The starting design was an antibody Fv directed at a BLUF domain-containing protein from an unclassified Sphingomonas.

Target: MRQLLYVSSSTPSVVIDVPRIVAQSRQNNALDGVTGLLWSDGKRFLQVLEGPADSVSATFARIRRDPRHRAIVILHDREIETRQFGSWTMAQRGAGDSGDAFDAQMRRLLDNASDSVRGSFLGLIAARA

Starting design: VH: EVQLVESGGDLVKPGGSLKLSCAASGFNFEYYYMSWVRQTPDKRLEWVATINPDDDDKYYPDSVKGRFTISRDNAKNTLYLQMSSLKSEDSAMYYCARMDLQHSLALKYWGQGTLVTVSA VL: DIVMTQSPSSLTVTAGEKVTMSCTSSQSLDDDDNGDSPVTWYQQKPGQPPKVLIYWIDYRFSGVPDRFTGSGSGTDFTLTISSVQAEDLAVYYCQNIENLRLTFGGGTKLELK

Computed backbone of the complex, before any changes:
């Protein structure tokens, strides 16, 4: 199956509705057999998608047409033998004690990811710090 | 705070080999894509190699593919470029650079370079 | 691979003048089949490594003066300096990245009279 990792910019004129993004993505990805992780800080998206090649291609085509994404750069597009994610999720920082809780959530979500996928997510998150 | 320091540039004969090093400090080296870029005497910039954070994906232009190997040691915060079968057109200042995911993989930080001269 | 061609190879201008330099790619950089291919602009002053000015066509890096503006689409991209200052004496390079492969333009040297 195929794994696609990309980074993009959010479009400045488009409001990002995190709960709506999560609901739409879960529904579409569950039907297509796509798993992975989406991270956003309101300015950037980093996403890994994995699943059957046709499903990943269809999902990425929708992303490229989505007005919420601009400046899409593919970091890798490779064949994998086994999934690294059990479902599709979006990671976001919570309020309150969010720093330590967010770090714990990210480690858990990336637990079975390859070092390159994990490093890309942690590197982008560290650049925001 | 971010620092990249290249070393290992030397005068070598055609067909020779050389290994460049880049010592990184001031950031979590293991999280970043890294590149080597060279500048030839005519001031042209040429990309030489890119490596992902965990040393499993490596990218090269055709001009150096098969002759150069990029590698990294994340425990030592060091990037390497192993060069073999060197040619006169490989003479250049070799820069180590950090790619910045936040800025569409722009080369945000560069070292000062290390000079490689290939001459008979 | 994509070829980036810069013109002119050099410019000589008076301080305060507007300068435009171009970068042309061998293929459209807006191709949906391969993702977007960003264009980045670098400034290199004598004796220094290159320094990033503009990423993804028109986004200015923090600390870069407002007189620097990037623009373009398709195959044609420009860097504009609205009022050249003495410290802008440098060589300017455009750069594309696609599939983790980097391609630089040949450079445009900016000189002052």
């Amino acid at each position: 199956m195929r794994q696609l990792l990309y980074v993009s910019s959010s479009t400045p004129s488009v409001v990002i509705d995190v709960p709506r993004i999560v609901a739409q993505s879960r529904q579409n990805n569950a039907l297509d057999g796509v798993t992975g992780l989406l991270w956003s800080d309101g300015k950037r998206f980093l996403q890994v998608l994995e699943g059957p090649a046709d499903s990943v291609s269809a999902t990425f085509a929708r992303i490229r047409r989505d007005p919420r994404h601009r400046a899409i750069v593919i970091l890798h597009d490779r064949e994998i033998e086994t999934r690294q994610f059990g479902s599709w999720t979006m990671a976001q920082r919570g309020a309150g004690d969010s720093g330590d809780a967010f770090d714990a959530q990210m480690r858990r979500l990336l637990d079975n990811a390859s070092d390159s996928v994990r490093g890309s997510f942690l590197g982008l998150i560290a650049a925001r710090a | 705070e971010v620092q990249l320091v290249e070393s290992g540039g030397d005068l070598v004969k055609p067909g020779g080999s050389l290994k460049l090093s880049c010592a990184a400090s001031g950031f979590n080296f293991e999280y970043y894509y890294m590149s080597w870029v060279r500048q030839t005497p005519d001031k042209r910039l040429e990309w030489v190699a890119t490596i992902n954070p965990d040393d499993d994906d490596k990218y090269y232009p055709d001009s150096v593919k098969g002759r150069f190997t990029i590698s990294r040691d994340n425990a030592k915060n060091t990037l390497y470029l192993q060069m073999s079968s060197l040619k006169s057109e490989d003479s250049a200042m070799y820069y180590c650079a950090r790619m910045d995911l936040q800025h569409s993989l722009a080369l945000k930080y560069w070292g000062q370079g290390t000079l490689v001269t290939v001459s008979a | 691979d994509i070829v980036m061609t810069q013109s002119p190879s050099s410019l000589t201008v008076t301080a305060g003048e507007k300068v435009t330099m171009s970068c042309t790619s061998s293929q459209s950089l807006d191709d949906d089949d391969n993702g977007d291919s960003p264009v980045t602009w670098y400034q290199q002053k004598p004796g220094q490594p290159p320094k990033v000015l503009i990423y993804w066509i028109d986004y200015r890096f923090s600390g870069v003066p407002d007189r620097f503006t990037g623009s373009g689409s398709g195959t044609d991209f420009t860097l504009t300096i609205s009022s050249v200052q003495a410290e802008d004496l440098a060589v300017y390079y455009c750069q594309n990245i696609e599939n983790l492969r980097l391609t630089f333009g040949g450079g445009t040297k900016l000189e002052l009279k």

All structures and binding effects described here were computed, not measured. Numbering runs sequentially along each chain, and residues without a heavy-chain or light-chain label are the target's.

The heavy chain lay against the target's helix running from Asp115 to Arg128, while its CDR-H2 aspartates formed salt bridges with Arg78. CDR-H3 reached across Leu124, Arg44 and the strand carrying Val73 and Leu75. The light chain met Arg64 and the stretch from Arg70 to Leu75. Each candidate was built on the best design so far, called the parent.

## Candidate 1

Heavy-chain Y33G and P53R replaced a tyrosine that grazed Leu5, Leu75 and Ser120 and a proline that grazed Ser120. Against the parent, the variant lost heavily on predicted affinity and was dropped. It could not be placed reliably on the target, so the cause is unclear, though losing a ring and adding a long charged side chain may have disturbed the loops.

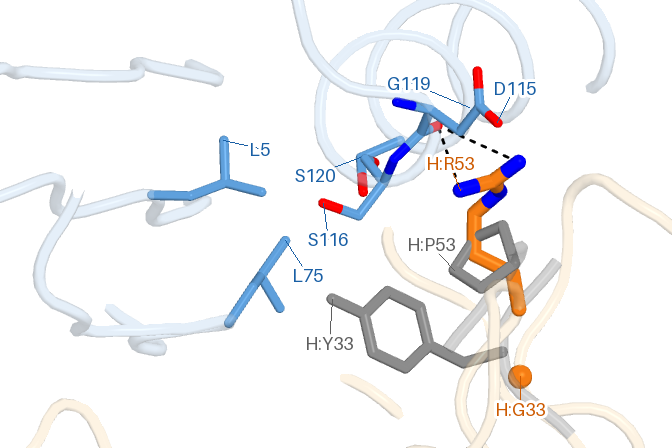
Heavy-chain P53R and Y33G near Leu5, Leu75 and Ser120, with old side chains in gray, new ones in orange and target residues in blue. The close-ups each come from a single predicted structure, whose polar contacts are dashed; the text goes by what most predictions agree on, which may be fewer bonds.

## Candidate 2

Heavy-chain Y31E replaced a ring resting on Leu122, Gly123 and Ala126, and light-chain D33E changed a residue sharing a backbone hydrogen bond with Arg64. The pair was predicted to be detrimental to binding and was not kept. The binding geometry was again uncertain, but a carboxylate would plausibly suit that nonpolar helix surface poorly.

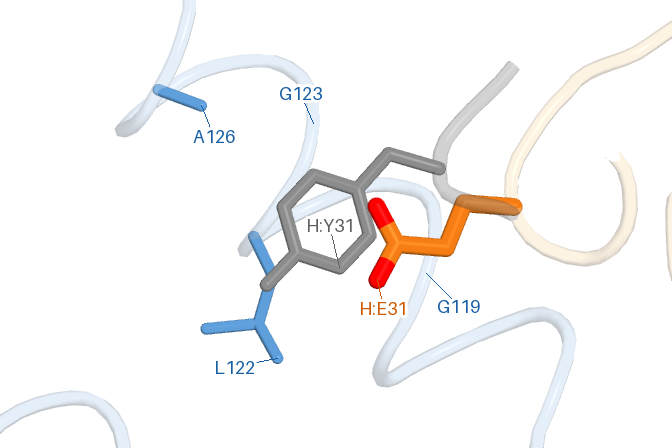
Heavy-chain Y31E beside Leu122, Gly123 and Ala126.

## Candidate 3

Heavy-chain D56L replaced an aspartate paired with Arg78, and heavy-chain Q102Y a glutamine that contacted Leu124 and made a backbone hydrogen bond to Arg44. Predicted affinity increased greatly, and this became the parent.

The tyrosine kept the backbone bond, packed against Trp39, Asp41, Arg44, Leu124 and Arg128, and hydrogen-bonded to Asp41. The leucine found no lasting contact, and heavy-chain Asp54 no longer crowded the like-charged Asp115. A ring filling this partly polar site is the likeliest explanation, although the substitutions were not tested separately.

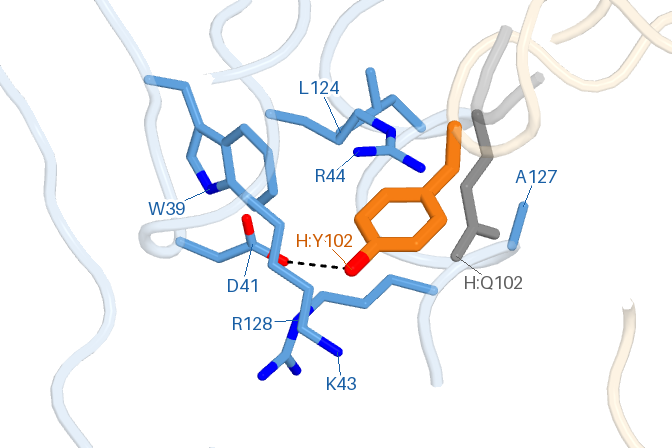
Heavy-chain Q102Y among Trp39, Asp41, Arg44, Leu124 and Arg128.

## Candidate 4

Heavy-chain E30S changed a residue with no lasting target contact, and light-chain Y59E one that by now only brushed Pro12 and Arg70. Relative to the parent, the variant was expected to bind better, and both substitutions were carried forward.

The new glutamate formed salt bridges with Lys43, Arg44 and Arg70, the serine grazed Gly119, and light-chain Trp56 gained packing on Ser8, Ser9 and Arg44. Matching an acid to this basic cluster probably helped.

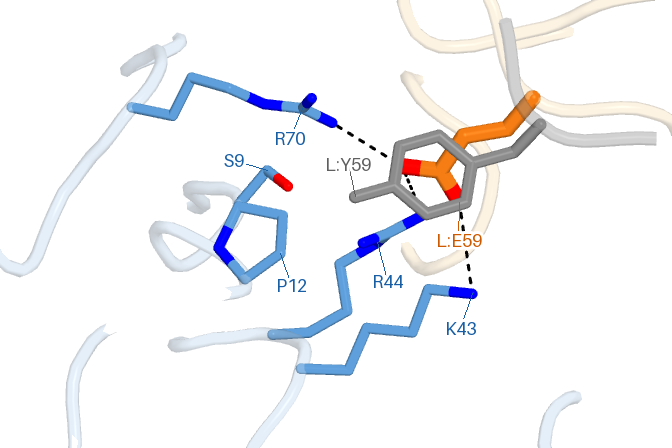
Light-chain Y59E near Lys43, Arg44 and Arg70.

## Candidate 5

Heavy-chain Y31M replaced the ring lying on Gly119, Leu122 and Gly123, and light-chain L100K a leucine packed against Leu75. Together they produced a large loss in modelled binding, and the parent stayed.

The methionine held Leu122 and Gly123 but not Gly119, while the lysine only skimmed Ile74 through Asp77. Thinner helix coverage and a charge beside hydrophobic Leu75 could each have contributed.

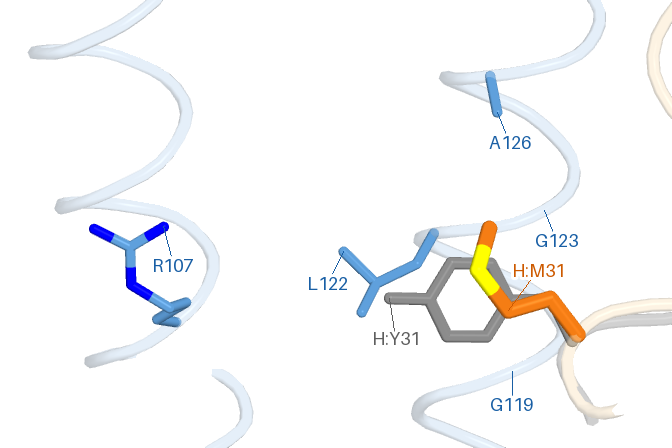
Heavy-chain Y31M beside Gly119, Leu122 and Gly123.

## Candidate 6

Heavy-chain Y31F altered the same helix contact, and heavy-chain L101G replaced a leucine seated among Leu75, Ser120 and Leu124. The variant fell far behind the parent on predicted affinity and was discarded.

The phenylalanine retained Gly119 and Leu122, but the glycine merely brushed Leu124. Despite a few new contacts elsewhere, heavy-chain Leu105 lost its packing on Leu75, and heavy-chain Asp54 and Tyr102 each lost a hydrogen bond. Emptying the space between strand and helix probably unsettled CDR-H3.

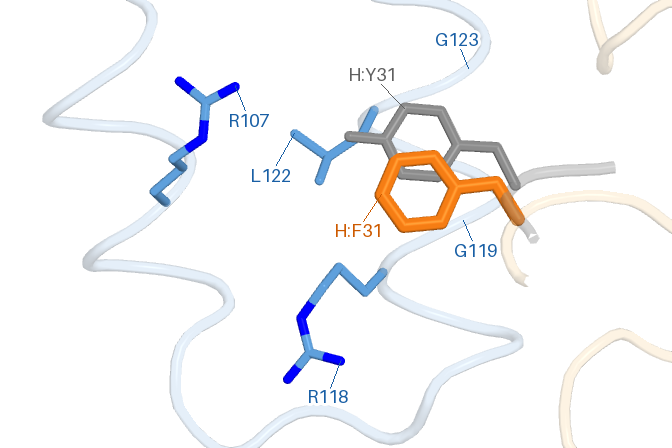
Heavy-chain Y31F beside Gly119, Leu122 and Gly123.

## Candidate 7

Heavy-chain Y31D and L101F revisited the tyrosine on the helix and the leucine among Leu75, Ser120 and Leu124. The combination was predicted to harm binding and was set aside.

The phenylalanine preserved all three of the leucine's contacts, whereas the aspartate packed only on Gly119. That suggests, without proving, that the cost came from uncovering Leu122 and Gly123.

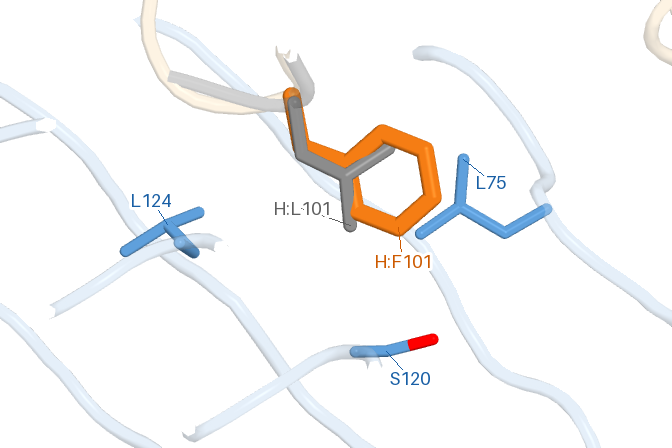
Heavy-chain L101F among Leu75, Ser120 and Leu124.

## Candidate 8

Heavy-chain Y33W enlarged a residue grazing Leu75 and Ser120, and heavy-chain Y102E replaced the ring held by Trp39, Asp41, Arg44, Leu124 and Arg128. Computed affinity decreased sharply, so neither was kept.

The tryptophan packed more closely on Leu75 and Ser120. The glutamate gained a salt bridge with Arg44, but gave up Trp39, Leu124 and Arg128 and put negative charge next to Asp41. Lost packing and repulsion apparently outweighed the new contacts.

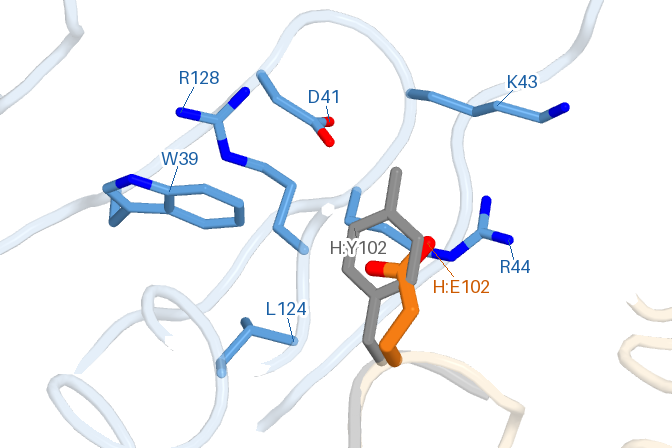
Heavy-chain Y102E near Trp39, Asp41, Arg44 and Leu124.

## Candidate 9

Heavy-chain L101Y changed the residue among Leu75, Ser120 and Leu124, and light-chain W56L replaced a ring spanning Ser8, Ser9, Arg44, Ala71 and Val73. The variant was expected to bind about as well as the parent, which was retained.

The tyrosine added Gly123 to the existing contacts, and heavy-chain Tyr33 engaged Leu75 more closely. The smaller leucine made only glancing contacts, and light-chain salt bridges to Lys43 and Arg70 were lost. Gains on one chain may have offset losses on the other.

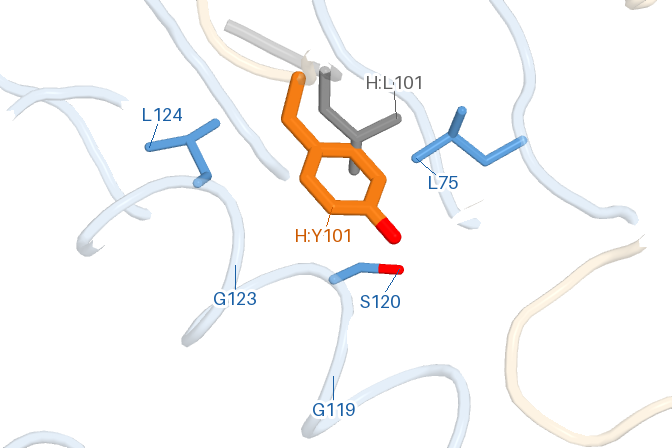
Heavy-chain L101Y among Leu75, Ser120, Gly123 and Leu124.

## Candidate 10

Light-chain E59N replaced the glutamate bridging Lys43, Arg44 and Arg70, and light-chain L100D the leucine on Leu75. They produced a large loss in predicted binding and were not carried forward.

The asparagine had no lasting contact, the aspartate only brushed Ile74 and Leu75, and light-chain Asp58 lost its salt bridge with Arg70. Removing charge from the basic cluster and adding it at a hydrophobic contact may both have hurt.

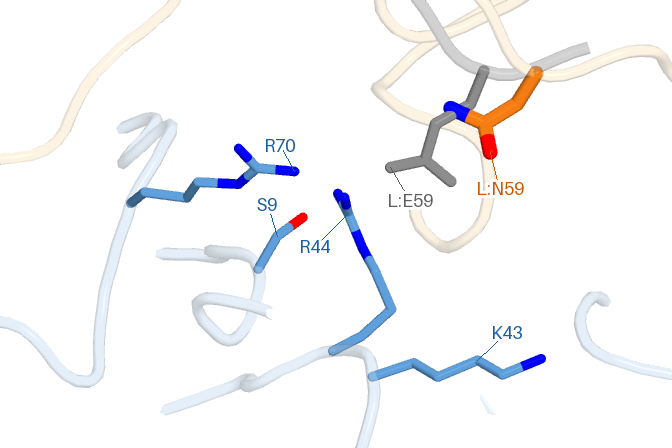
Light-chain E59N near Lys43, Arg44 and Arg70.

## Candidate 11

Heavy-chain N52G changed a residue grazing Arg78 and Ser116, and light-chain D33Q one that now grazed Arg64 and Arg65. The variant tied on predicted affinity, leaving the parent in place.

The glutamine touched the same arginines lightly, the glycine made no lasting contact, and heavy-chain Asp54 lost a hydrogen bond to Ser116. Neither original side chain seems to have contributed much.

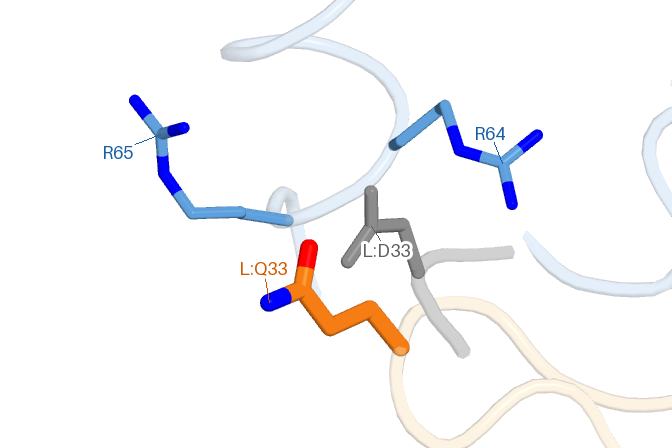
Light-chain D33Q beside Arg64 and Arg65.

## Candidate 12

Heavy-chain Y59N replaced a tyrosine just reaching Leu75, and heavy-chain Y102W the ring in the Trp39, Asp41 and Arg44 site. The pair was predicted to be neutral for binding and was not adopted.

The asparagine lost touch with the target. The tryptophan kept most of the packing and both hydrogen bonds, suggesting that the site accepts either aromatic ring bearing a hydrogen-bond donor.

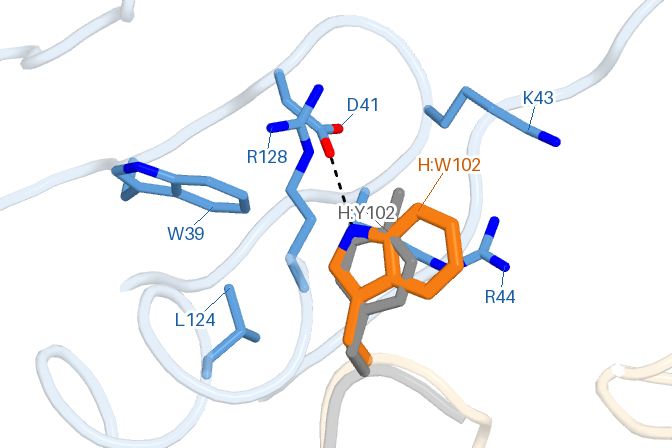
Heavy-chain Y102W among Trp39, Asp41, Arg44, Leu124 and Arg128.

## Candidate 13

Heavy-chain P53Q replaced a proline now packed on Ser116, and heavy-chain L56S a leucine that brushed Arg78. Modelled affinity increased, and the variant became the parent.

The glutamine packed on Ser116 and Gly119 and hydrogen-bonded to Ser120, while the serine hydrogen-bonded to Arg78. Heavy-chain Asp54 gave up one hydrogen bond to Ser116. Neutral polar side chains appear to suit this polar edge, though their individual shares are unknown.

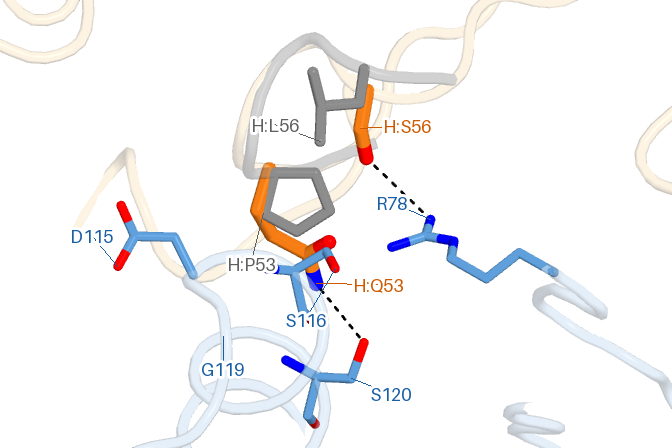
Heavy-chain P53Q and L56S near Arg78, Ser116, Gly119 and Ser120.

## Candidate 14

Heavy-chain Y33F altered the ring grazing Leu75 and Ser120, and light-chain G35I a residue with no lasting contact. Predicted binding was about the same, so the parent stood.

The phenylalanine behaved like the tyrosine. The isoleucine packed on His69, Ala71 and Ile72, but light-chain Asp33 and Asn34 lost contacts with Arg64, so CDR-L1 seemingly traded one grip for another.

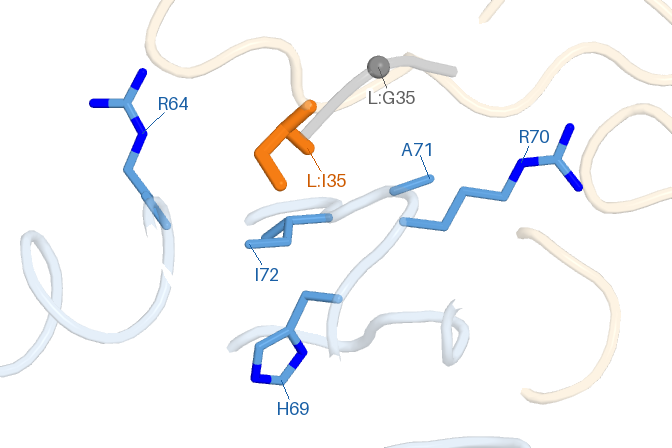
Light-chain G35I beside His69, Ala71 and Ile72.

## Candidate 15

Heavy-chain D54E lengthened a residue that packed on Asp115 and Ser116 and hydrogen-bonded to the latter's backbone. Light-chain D36T changed one resting on Arg70. They produced no net change in computed binding and were not kept.

The glutamate hydrogen-bonded along Ser114 to Ser116, and the threonine's backbone bonded to that of Arg70. However, heavy-chain Ser56 lost its bond to Arg78 and light-chain Asn34 rearranged its contacts, perhaps cancelling any benefit.

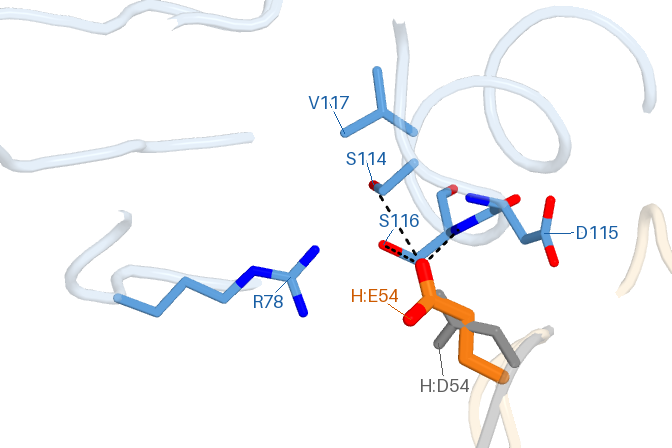
Heavy-chain D54E beside Ser114, Asp115 and Ser116.

## The final design and what the target favors

Candidate 13 was the best overall, with a confidently modelled interface and far better predicted binding than the start. It differed from the start by heavy-chain E30S, P53Q, D56S and Q102Y and light-chain Y59E.

Final design: VH: EVQLVESGGDLVKPGGSLKLSCAASGFNFSYYYMSWVRQTPDKRLEWVATINQDDSDKYYPDSVKGRFTISRDNAKNTLYLQMSSLKSEDSAMYYCARMDLYHSLALKYWGQGTLVTVSA VL: DIVMTQSPSSLTVTAGEKVTMSCTSSQSLDDDDNGDSPVTWYQQKPGQPPKVLIYWIDERFSGVPDRFTGSGSGTDFTLTISSVQAEDLAVYYCQNIENLRLTFGGGTKLELK

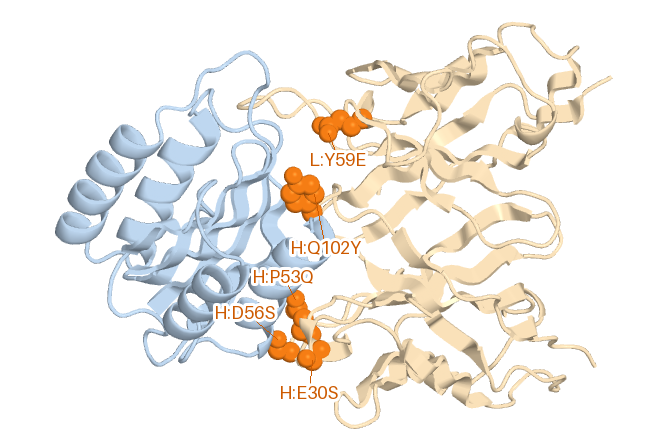
The final complex, with the target in pale blue, the binder in pale orange and side chains that differ from the start as orange spheres.

Since substitutions always came in pairs, preferences at single positions are inferences. The predictions favored tyrosine or tryptophan at heavy-chain 102, packing on Trp39, Arg44 and Leu124 and donating a hydrogen bond to Asp41. Heavy-chain 101 appeared to need leucine or perhaps an aromatic ring between Leu75 and Leu124. Tyrosine looked best at heavy-chain 31, over Gly119, Leu122 and Gly123, as did leucine at light-chain 100, against Leu75; every candidate that replaced either fared worse.

Around this core, the predictions favored glutamate at light-chain 59, facing Lys43 and Arg44, and neutral hydrogen-bonding residues at heavy-chain 53 and 56, facing Ser120 and Arg78. They argued against charges on the nonpolar patches, an acid beside Asp41, and glycine at heavy-chain 101. Extra contacts at the rim brought no predicted gain when neighboring residues lost theirs.